Student: The target is a DUF551 domain-containing protein from Enterobacterales: MSWISVDDELPKVTRSFELFIINSDKGIGVAYYSPHDGFKNVHINGSVQHSHHDITHWMQLPHPPASK

The starting antibody Fv is: VH: EVQLVESGAEVKKPGASVKVSCKASGYTFTHRFIHWVRQAPGQRLEWMGWIKPSNGDTKYSQKFQDRVTITRDTSASTAYMELSSLRSEDTAIYYCARLSFLVSGSPNGGGREVLAYWGQGTLVTVSS VL: QSALTQPASVSGSPGQSITISCTGTSSDVELLRYVSWFQQHPGKAPKLMLYDVSERPSGVSSRFSGSKSGNTASLTISGLQAEDEADYYCSSFADPYDPVFGGGTKLTVL

The predicted pose of the binder on its target:
Amino acid sequence: MSWISVDDELPKVTRSFELFIINSDKGIGVAYYSPHDGFKNVHINGSVQHSHHDITHWMQLPHPPASK
Amino acid sequence: EVQLVESGAEVKKPGASVKVSCKASGYTFTHRFIHWVRQAPGQRLEWMGWIKPSNGDTKYSQKFQDRVTITRDTSASTAYMELSSLRSEDTAIYYCARLSFLVSGSPNGGGREVLAYWGQGTLVTVSS
Amino acid sequence: QSALTQPASVSGSPGQSITISCTGTSSDVELLRYVSWFQQHPGKAPKLMLYDVSERPSGVSSRFSGSKSGNTASLTISGLQAEDEADYYCSSFADPYDPVFGGGTKLTVL
Repeated sequence: MSWISVDDELPKVTRSFELFIINSDKGIGVAYYSPHDGFKNVHINGSVQHSHHDITHWMQLPHPPASK
Repeated sequence: EVQLVESGAEVKKPGASVKVSCKASGYTFTHRFIHWVRQAPGQRLEWMGWIKPSNGDTKYSQKFQDRVTITRDTSASTAYMELSSLRSEDTAIYYCARLSFLVSGSPNGGGREVLAYWGQGTLVTVSS
Repeated sequence: QSALTQPASVSGSPGQSITISCTGTSSDVELLRYVSWFQQHPGKAPKLMLYDVSERPSGVSSRFSGSKSGNTASLTISGLQAEDEADYYCSSFADPYDPVFGGGTKLTVL
């Protein structure tokens, strides 16, 4: 998997909200995305709350590990 | 901290060209588009075009596409805007601005594209 | 692409609240979904005051607030101060990355 720039392409979602890995000025984390609302509910590692995040890239979550 | 620092003021004659530079710092230059926006005295902000610094792709507004060339030097973290065949109505302040995708930290807060960071502007005066 | 329409000027007295409107055409309701607002003092670059309709960046006074209703976005400045005298622009994007600017509104503080 490789990073996709938000300046190149935004996530394509199959439902109202879907979770993605994101890169930001505050570090790597996760966020929900919808076409209507953009990225929401950014979570970055650590306890510090940030007033905003500047998202640069995203990638899809990996598929769950195989059961076999 | 994100900063965009532009080259100094220019005085040109009609028919000449001008090249304005925009040096970026405080972030990875290839990660974000740089836009060029100008403002003639007492006039509105006017978009000229953007560049994708990672590969050099550009898009120009229809008004300027015949006269504007936007380039970059990734080793210098610098974008350039060149406007040719200058006329007196090209007298303006020329800004570079960096695209951002700002997302609020507030509960349920979202975010989208915004030109969050601007250079200080470069005055280009075209007079005979 | 469609224009964002702003009044040419507004005025107010110190301590009052004022509102600046930004109206899209009826076919461009999406331009107002995540509008941003810029303040510009003479000779200075535009400064981002609000994004995504109503979100304030760090360092912007809570006297600045934003809202949207139908095809009109609004910037409200409460407790008007002399330093608020400036030009104000609304902005959004047509196509993912083509910015659109309103014509600007000159705010005079009397």

Tutor: Every structure and binding effect here is a model's prediction, presumably reasonable, but not measured.

Student: Numbering each chain sequentially, rate VL Y34S as a change to binding.

Tutor: Harmful, most likely. VL Y34, in CDR-L1, has no steady target contact, yet with serine the model finds no convincing complex. The ring may support neighbouring loops, but the contacts don't explain it.

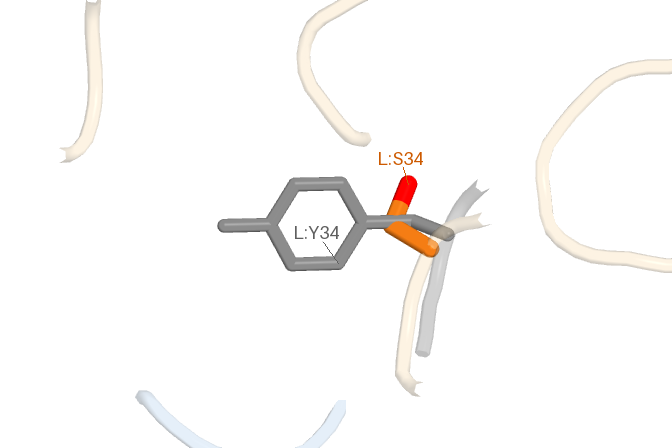
VL Y34S, with no target residue near enough to draw; close-ups show old side chains gray, new ones orange and target residues blue. Throughout, dashed lines are the polar contacts of just the one model drawn; the discussion ignores those that don't recur across predictions.

Student: Would VH N108D help or hurt the interaction?

Tutor: Hurt, by the prediction. This CDR-H3 asparagine only grazes target K40 and N41. Aspartate gains a backbone hydrogen bond with N41, but VH G105 loses its bond to target S51, and VH V103 trades target F39 for H53. The loop's shift may cost more than it gains.

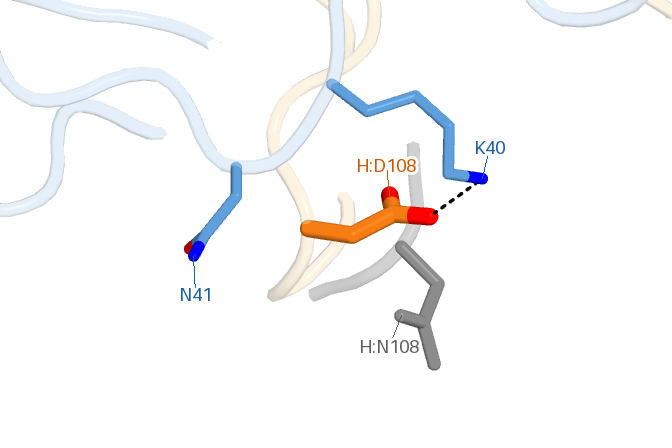
VH N108D beside target K40 and N41.

Student: How would you describe the impact of VH V103N?

Tutor: Negative, most likely. The CDR-H3 valine rests against target F39, V42 and I55 and pairs its backbone with H53. Asparagine leaves the pose uncertain, plausibly because a polar amide suits that greasy patch poorly.

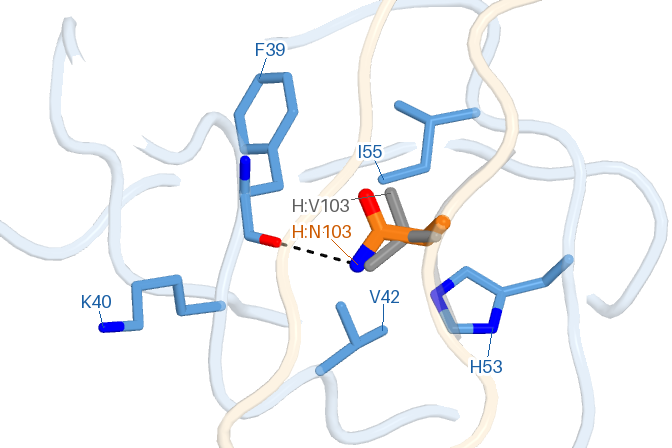
VH V103N among target F39, V42, H53 and I55.

Student: Say whether VH G111K hurts or helps binding.

Tutor: It is predicted to hurt badly. This CDR-H3 glycine makes a backbone hydrogen bond with target F39, and lysine yields no reliable pose. So close an approach probably leaves no room for a long side chain.

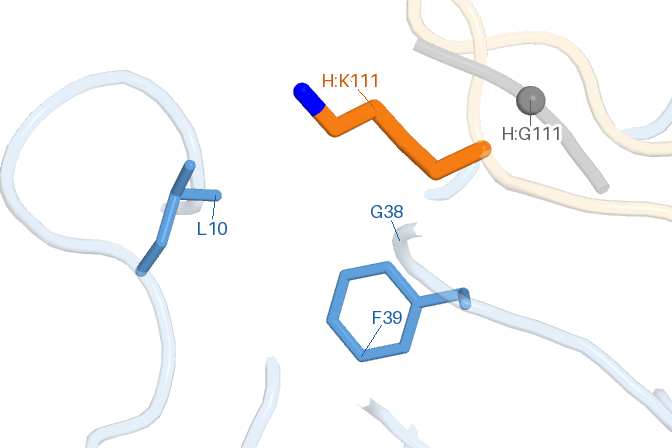
VH G111K near target L10, G38 and F39.

Student: If VH G109Q were the only difference from the incumbent, would binding stay the same?

Tutor: No, it is expected to decrease. The glycine just brushes target F39, K40 and N41, yet glutamine leaves the docking unsettled. CDR-H3 may need glycine's flexibility here.

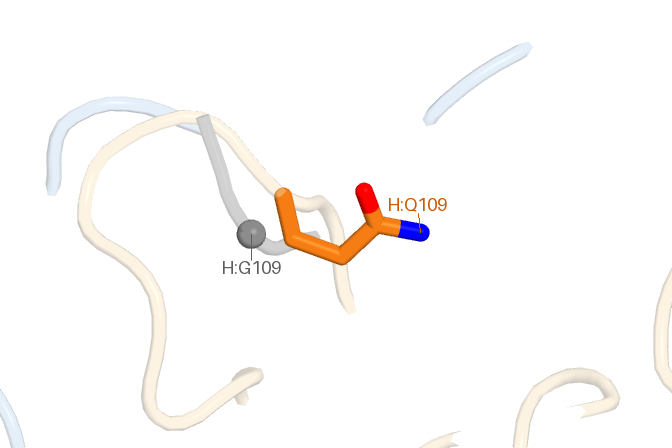
VH G109Q, with no target residue within drawing range.

Student: How do you rate VH V103H?

Tutor: Probably harmful. As with asparagine, no dependable pose remains. Both replacements are polar and lack valine's branched shape, suggesting that target F39, V42 and I55 prefer a compact hydrophobic partner.

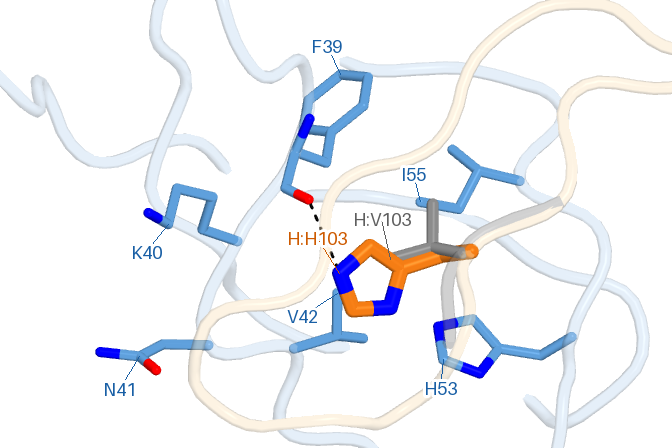
VH V103H among target F39, V42, H53 and I55.

Student: Would VH G109T help or hurt?

Tutor: Hurt, the model says. Threonine only skims target F39 and K40, and although VH G111 gains a backbone bond with target D37, the mutant falls behind. Again, lost flexibility could be the cost.

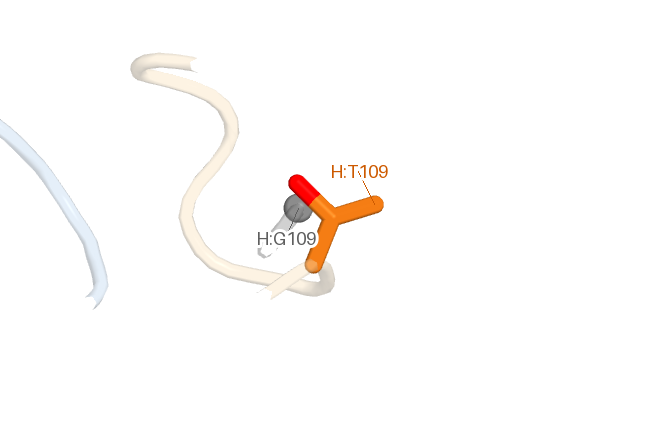
VH G109T, with no target residue close enough to show.

Student: What is the impact of VH L99D?

Tutor: Strongly negative, most likely. The CDR-H3 leucine sits at the edge of contact with target D7, and aspartate gives no trustworthy pose. Placing one negative charge beside another is a plausible cause.

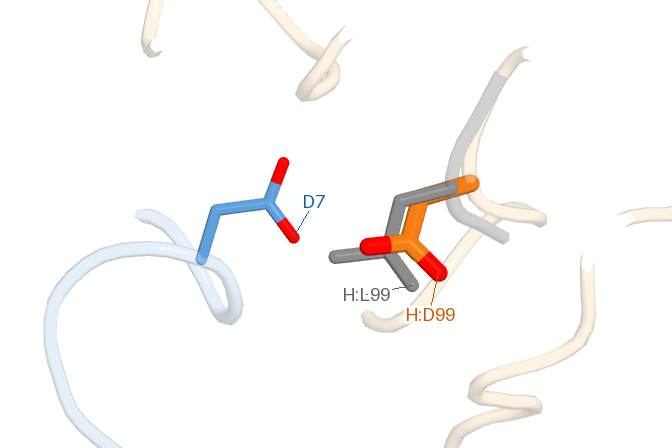
VH L99D, laid onto the earlier design's pose, beside target D7.

Student: Does VH F33M hurt or help?

Tutor: It helps greatly in the prediction, and this mutant becomes the incumbent. In CDR-H1, methionine keeps both of phenylalanine's interactions with target D7: packing and a backbone hydrogen bond. Elsewhere, VH N108 gains a hydrogen bond to target N41. A flexible side chain may settle better than a rigid ring, though the contacts hardly explain so large a gain.

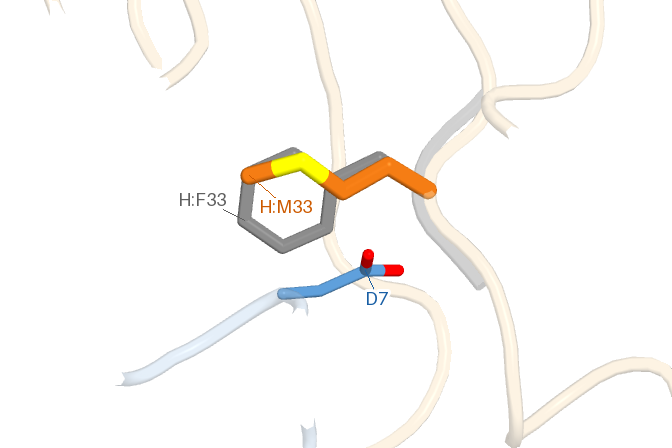
VH F33M beside target D7.

Student: With only VH L99F added to the incumbent, would binding stay the same?

Tutor: No, predicted binding increases, so it is carried forward. Phenylalanine lies against target D7, which leucine scarcely reached. VH R32 now packs there too, and VH G105 bonds to target Q49, although VH F101 loses its packing with target I55. A larger, uncharged side chain seems to fill space beside D7 without aspartate's repulsion.

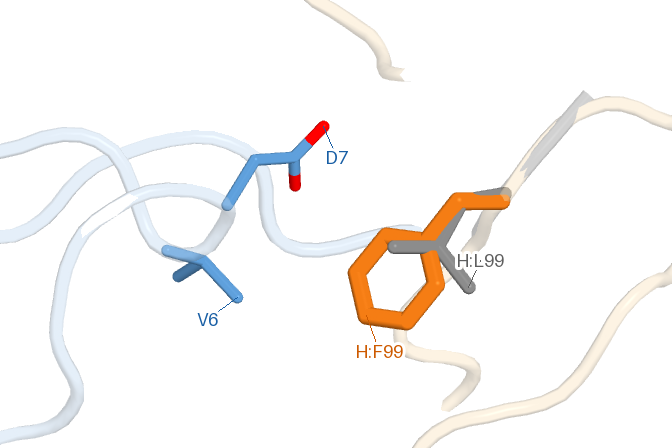
VH L99F near target V6 and D7.

Student: Rate VH R32H for me.

Tutor: Very harmful, most likely. The CDR-H1 arginine forms salt bridges with target D7 and D54, hydrogen-bonds to the I55 backbone and packs against D7 and T56. Histidine merely rests on D54. VH F99, F101 and L102 also lose contacts, despite some gains nearby. Shorter and mostly neutral, histidine presumably cannot span the two acids.

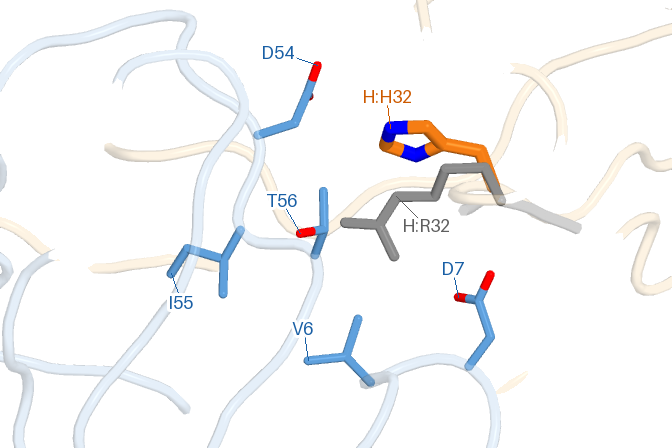
VH R32H among target D7, D54, I55 and T56.

Student: Would VH G111A help or hurt?

Tutor: Hurt, and heavily, as modelled. Alanine keeps the backbone bond with target F39 and adds packing against I55. But amid other shifts, VH S100 loses its bond to target D54, VH V103 leaves F39, and VH G105 releases Q49. Taken with lysine, this suggests that even a methyl group disturbs the loop's fit.

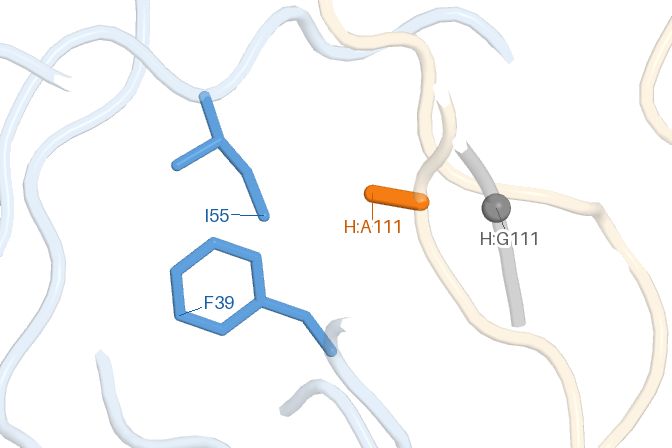
VH G111A beside target F39 and I55.

Student: How would you describe the impact of VH F101Y?

Tutor: Positive, most likely, and it joins the incumbent. The CDR-H3 ring still sits against target V6, L10 and F39, with backbone bonds to D54 and I55. Tyrosine adds a hydrogen bond to the F39 backbone, so its hydroxyl probably earns the gain. VH R112 also picks up the target H36 backbone, while VH G105 loses its Q49 bond.

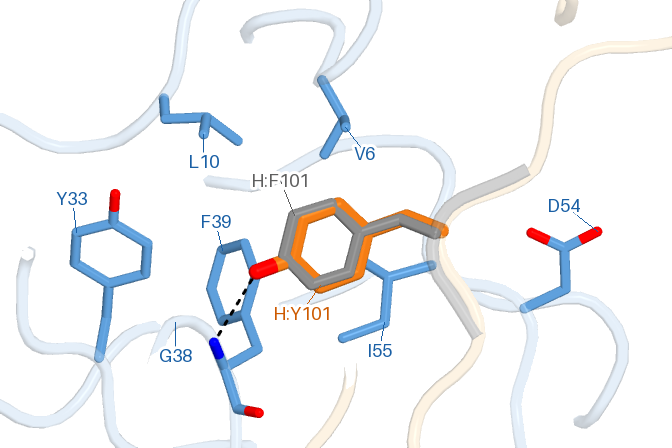
VH F101Y among target V6, L10, F39, D54 and I55.

Student: Say whether VH G109N hurts or helps.

Tutor: Hurts, according to the model. Glycine lightly touches target K40 and N41; asparagine touches F39 and K40 just as lightly. Glutamine, threonine and asparagine all fare worse, which points to loop shape, though the contacts can't confirm that.

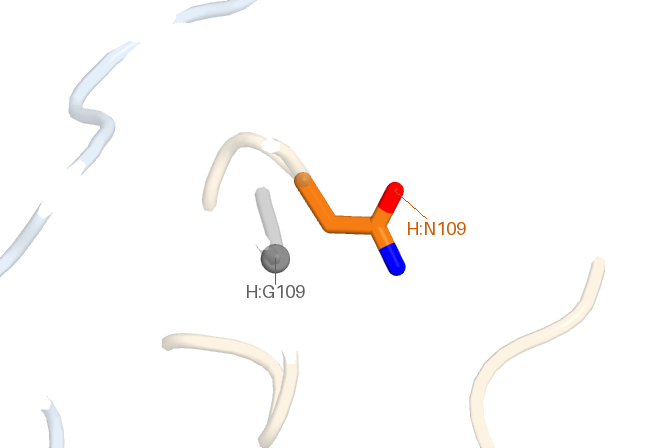
VH G109N, with no target residue near enough to appear.

Student: If VH N108H were the only difference, would binding stay the same?

Tutor: Yes, about the same is predicted, and the incumbent stays. Histidine gives up the hydrogen bond to target N41 and only grazes it and K40, while VH G105 regains target Q49. The N41 bond therefore looks dispensable, or at least replaceable.

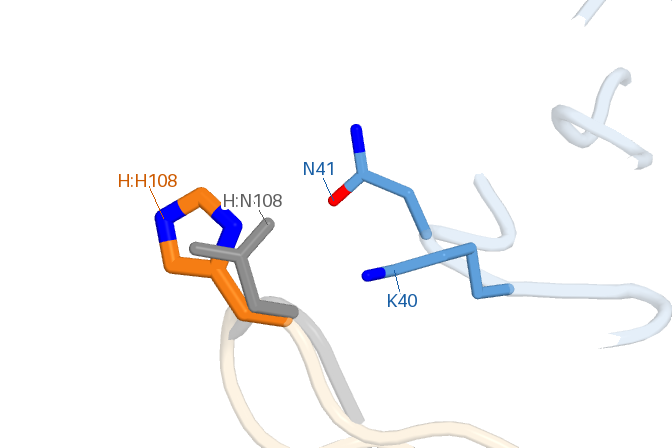
VH N108H beside target K40 and N41.

Student: How do you rate VH L102Q?

Tutor: Harmful, most likely. The CDR-H3 leucine packs against target D54, whereas glutamine makes only glancing contact with H52, H53 and D54. VL Y51 and R56 gain bonds to target H52, but VH S100 loses D54 and VL R33 loses target H36. Leucine may help hold its neighbours in place.

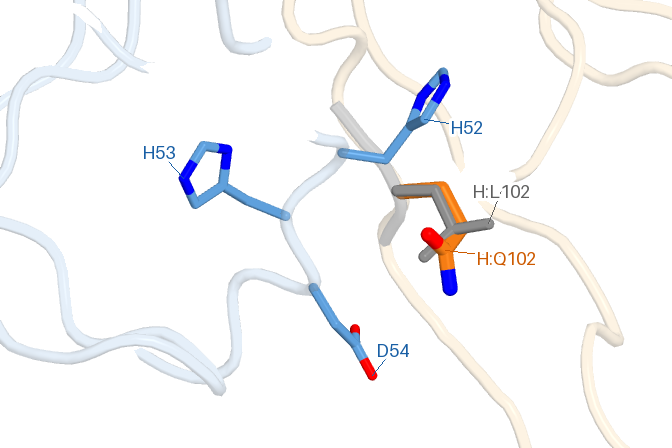
VH L102Q near target H52, H53 and D54.

Student: Which design comes out best overall?

Tutor: The one with VH F33M/L99F/F101Y, predicted to bind far better than the start, with a confidently modelled interface. Its sequence is: VH: EVQLVESGAEVKKPGASVKVSCKASGYTFTHRMIHWVRQAPGQRLEWMGWIKPSNGDTKYSQKFQDRVTITRDTSASTAYMELSSLRSEDTAIYYCARFSYLVSGSPNGGGREVLAYWGQGTLVTVSS VL: QSALTQPASVSGSPGQSITISCTGTSSDVELLRYVSWFQQHPGKAPKLMLYDVSERPSGVSSRFSGSKSGNTASLTISGLQAEDEADYYCSSFADPYDPVFGGGTKLTVL

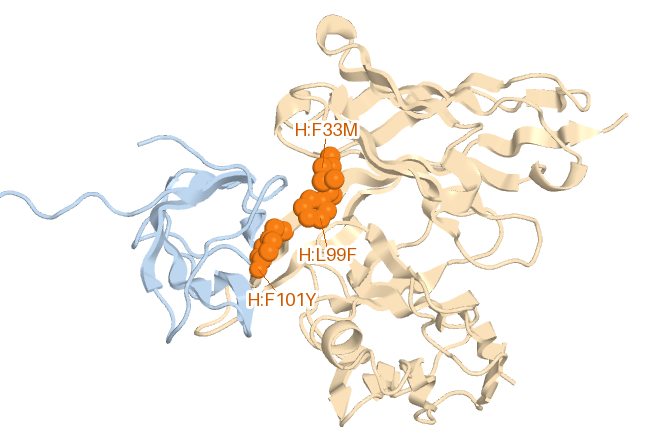
The final complex, with the target pale blue, the binder pale orange and the changed side chains as orange spheres.

Student: So what does this target want from a binder?

Tutor: The predictions favor a long, positive arginine at VH 32, bridging target D7 and D54, alongside the salt bridges from VH K52 to target D8 and VH R98 to D54. Around D7, they favor methionine at VH 33 and phenylalanine at VH 99.

The target's hydrophobic V6, L10, F39, V42 and I55 suit tyrosine at VH 101, whose hydroxyl can reach the backbone, and compact valine at VH 103. Leucine at VH 102 covers target D54. Glycines at VH 109 and 111 appear to let CDR-H3 lie close and pair with the target's backbone.

They disfavor acids at VH 99 or 108, histidine at VH 32, polar replacements at VH 102 or 103, side chains on those glycines, and trimming VL Y34 to serine. An added contact is a poor bargain when it unsettles those already there.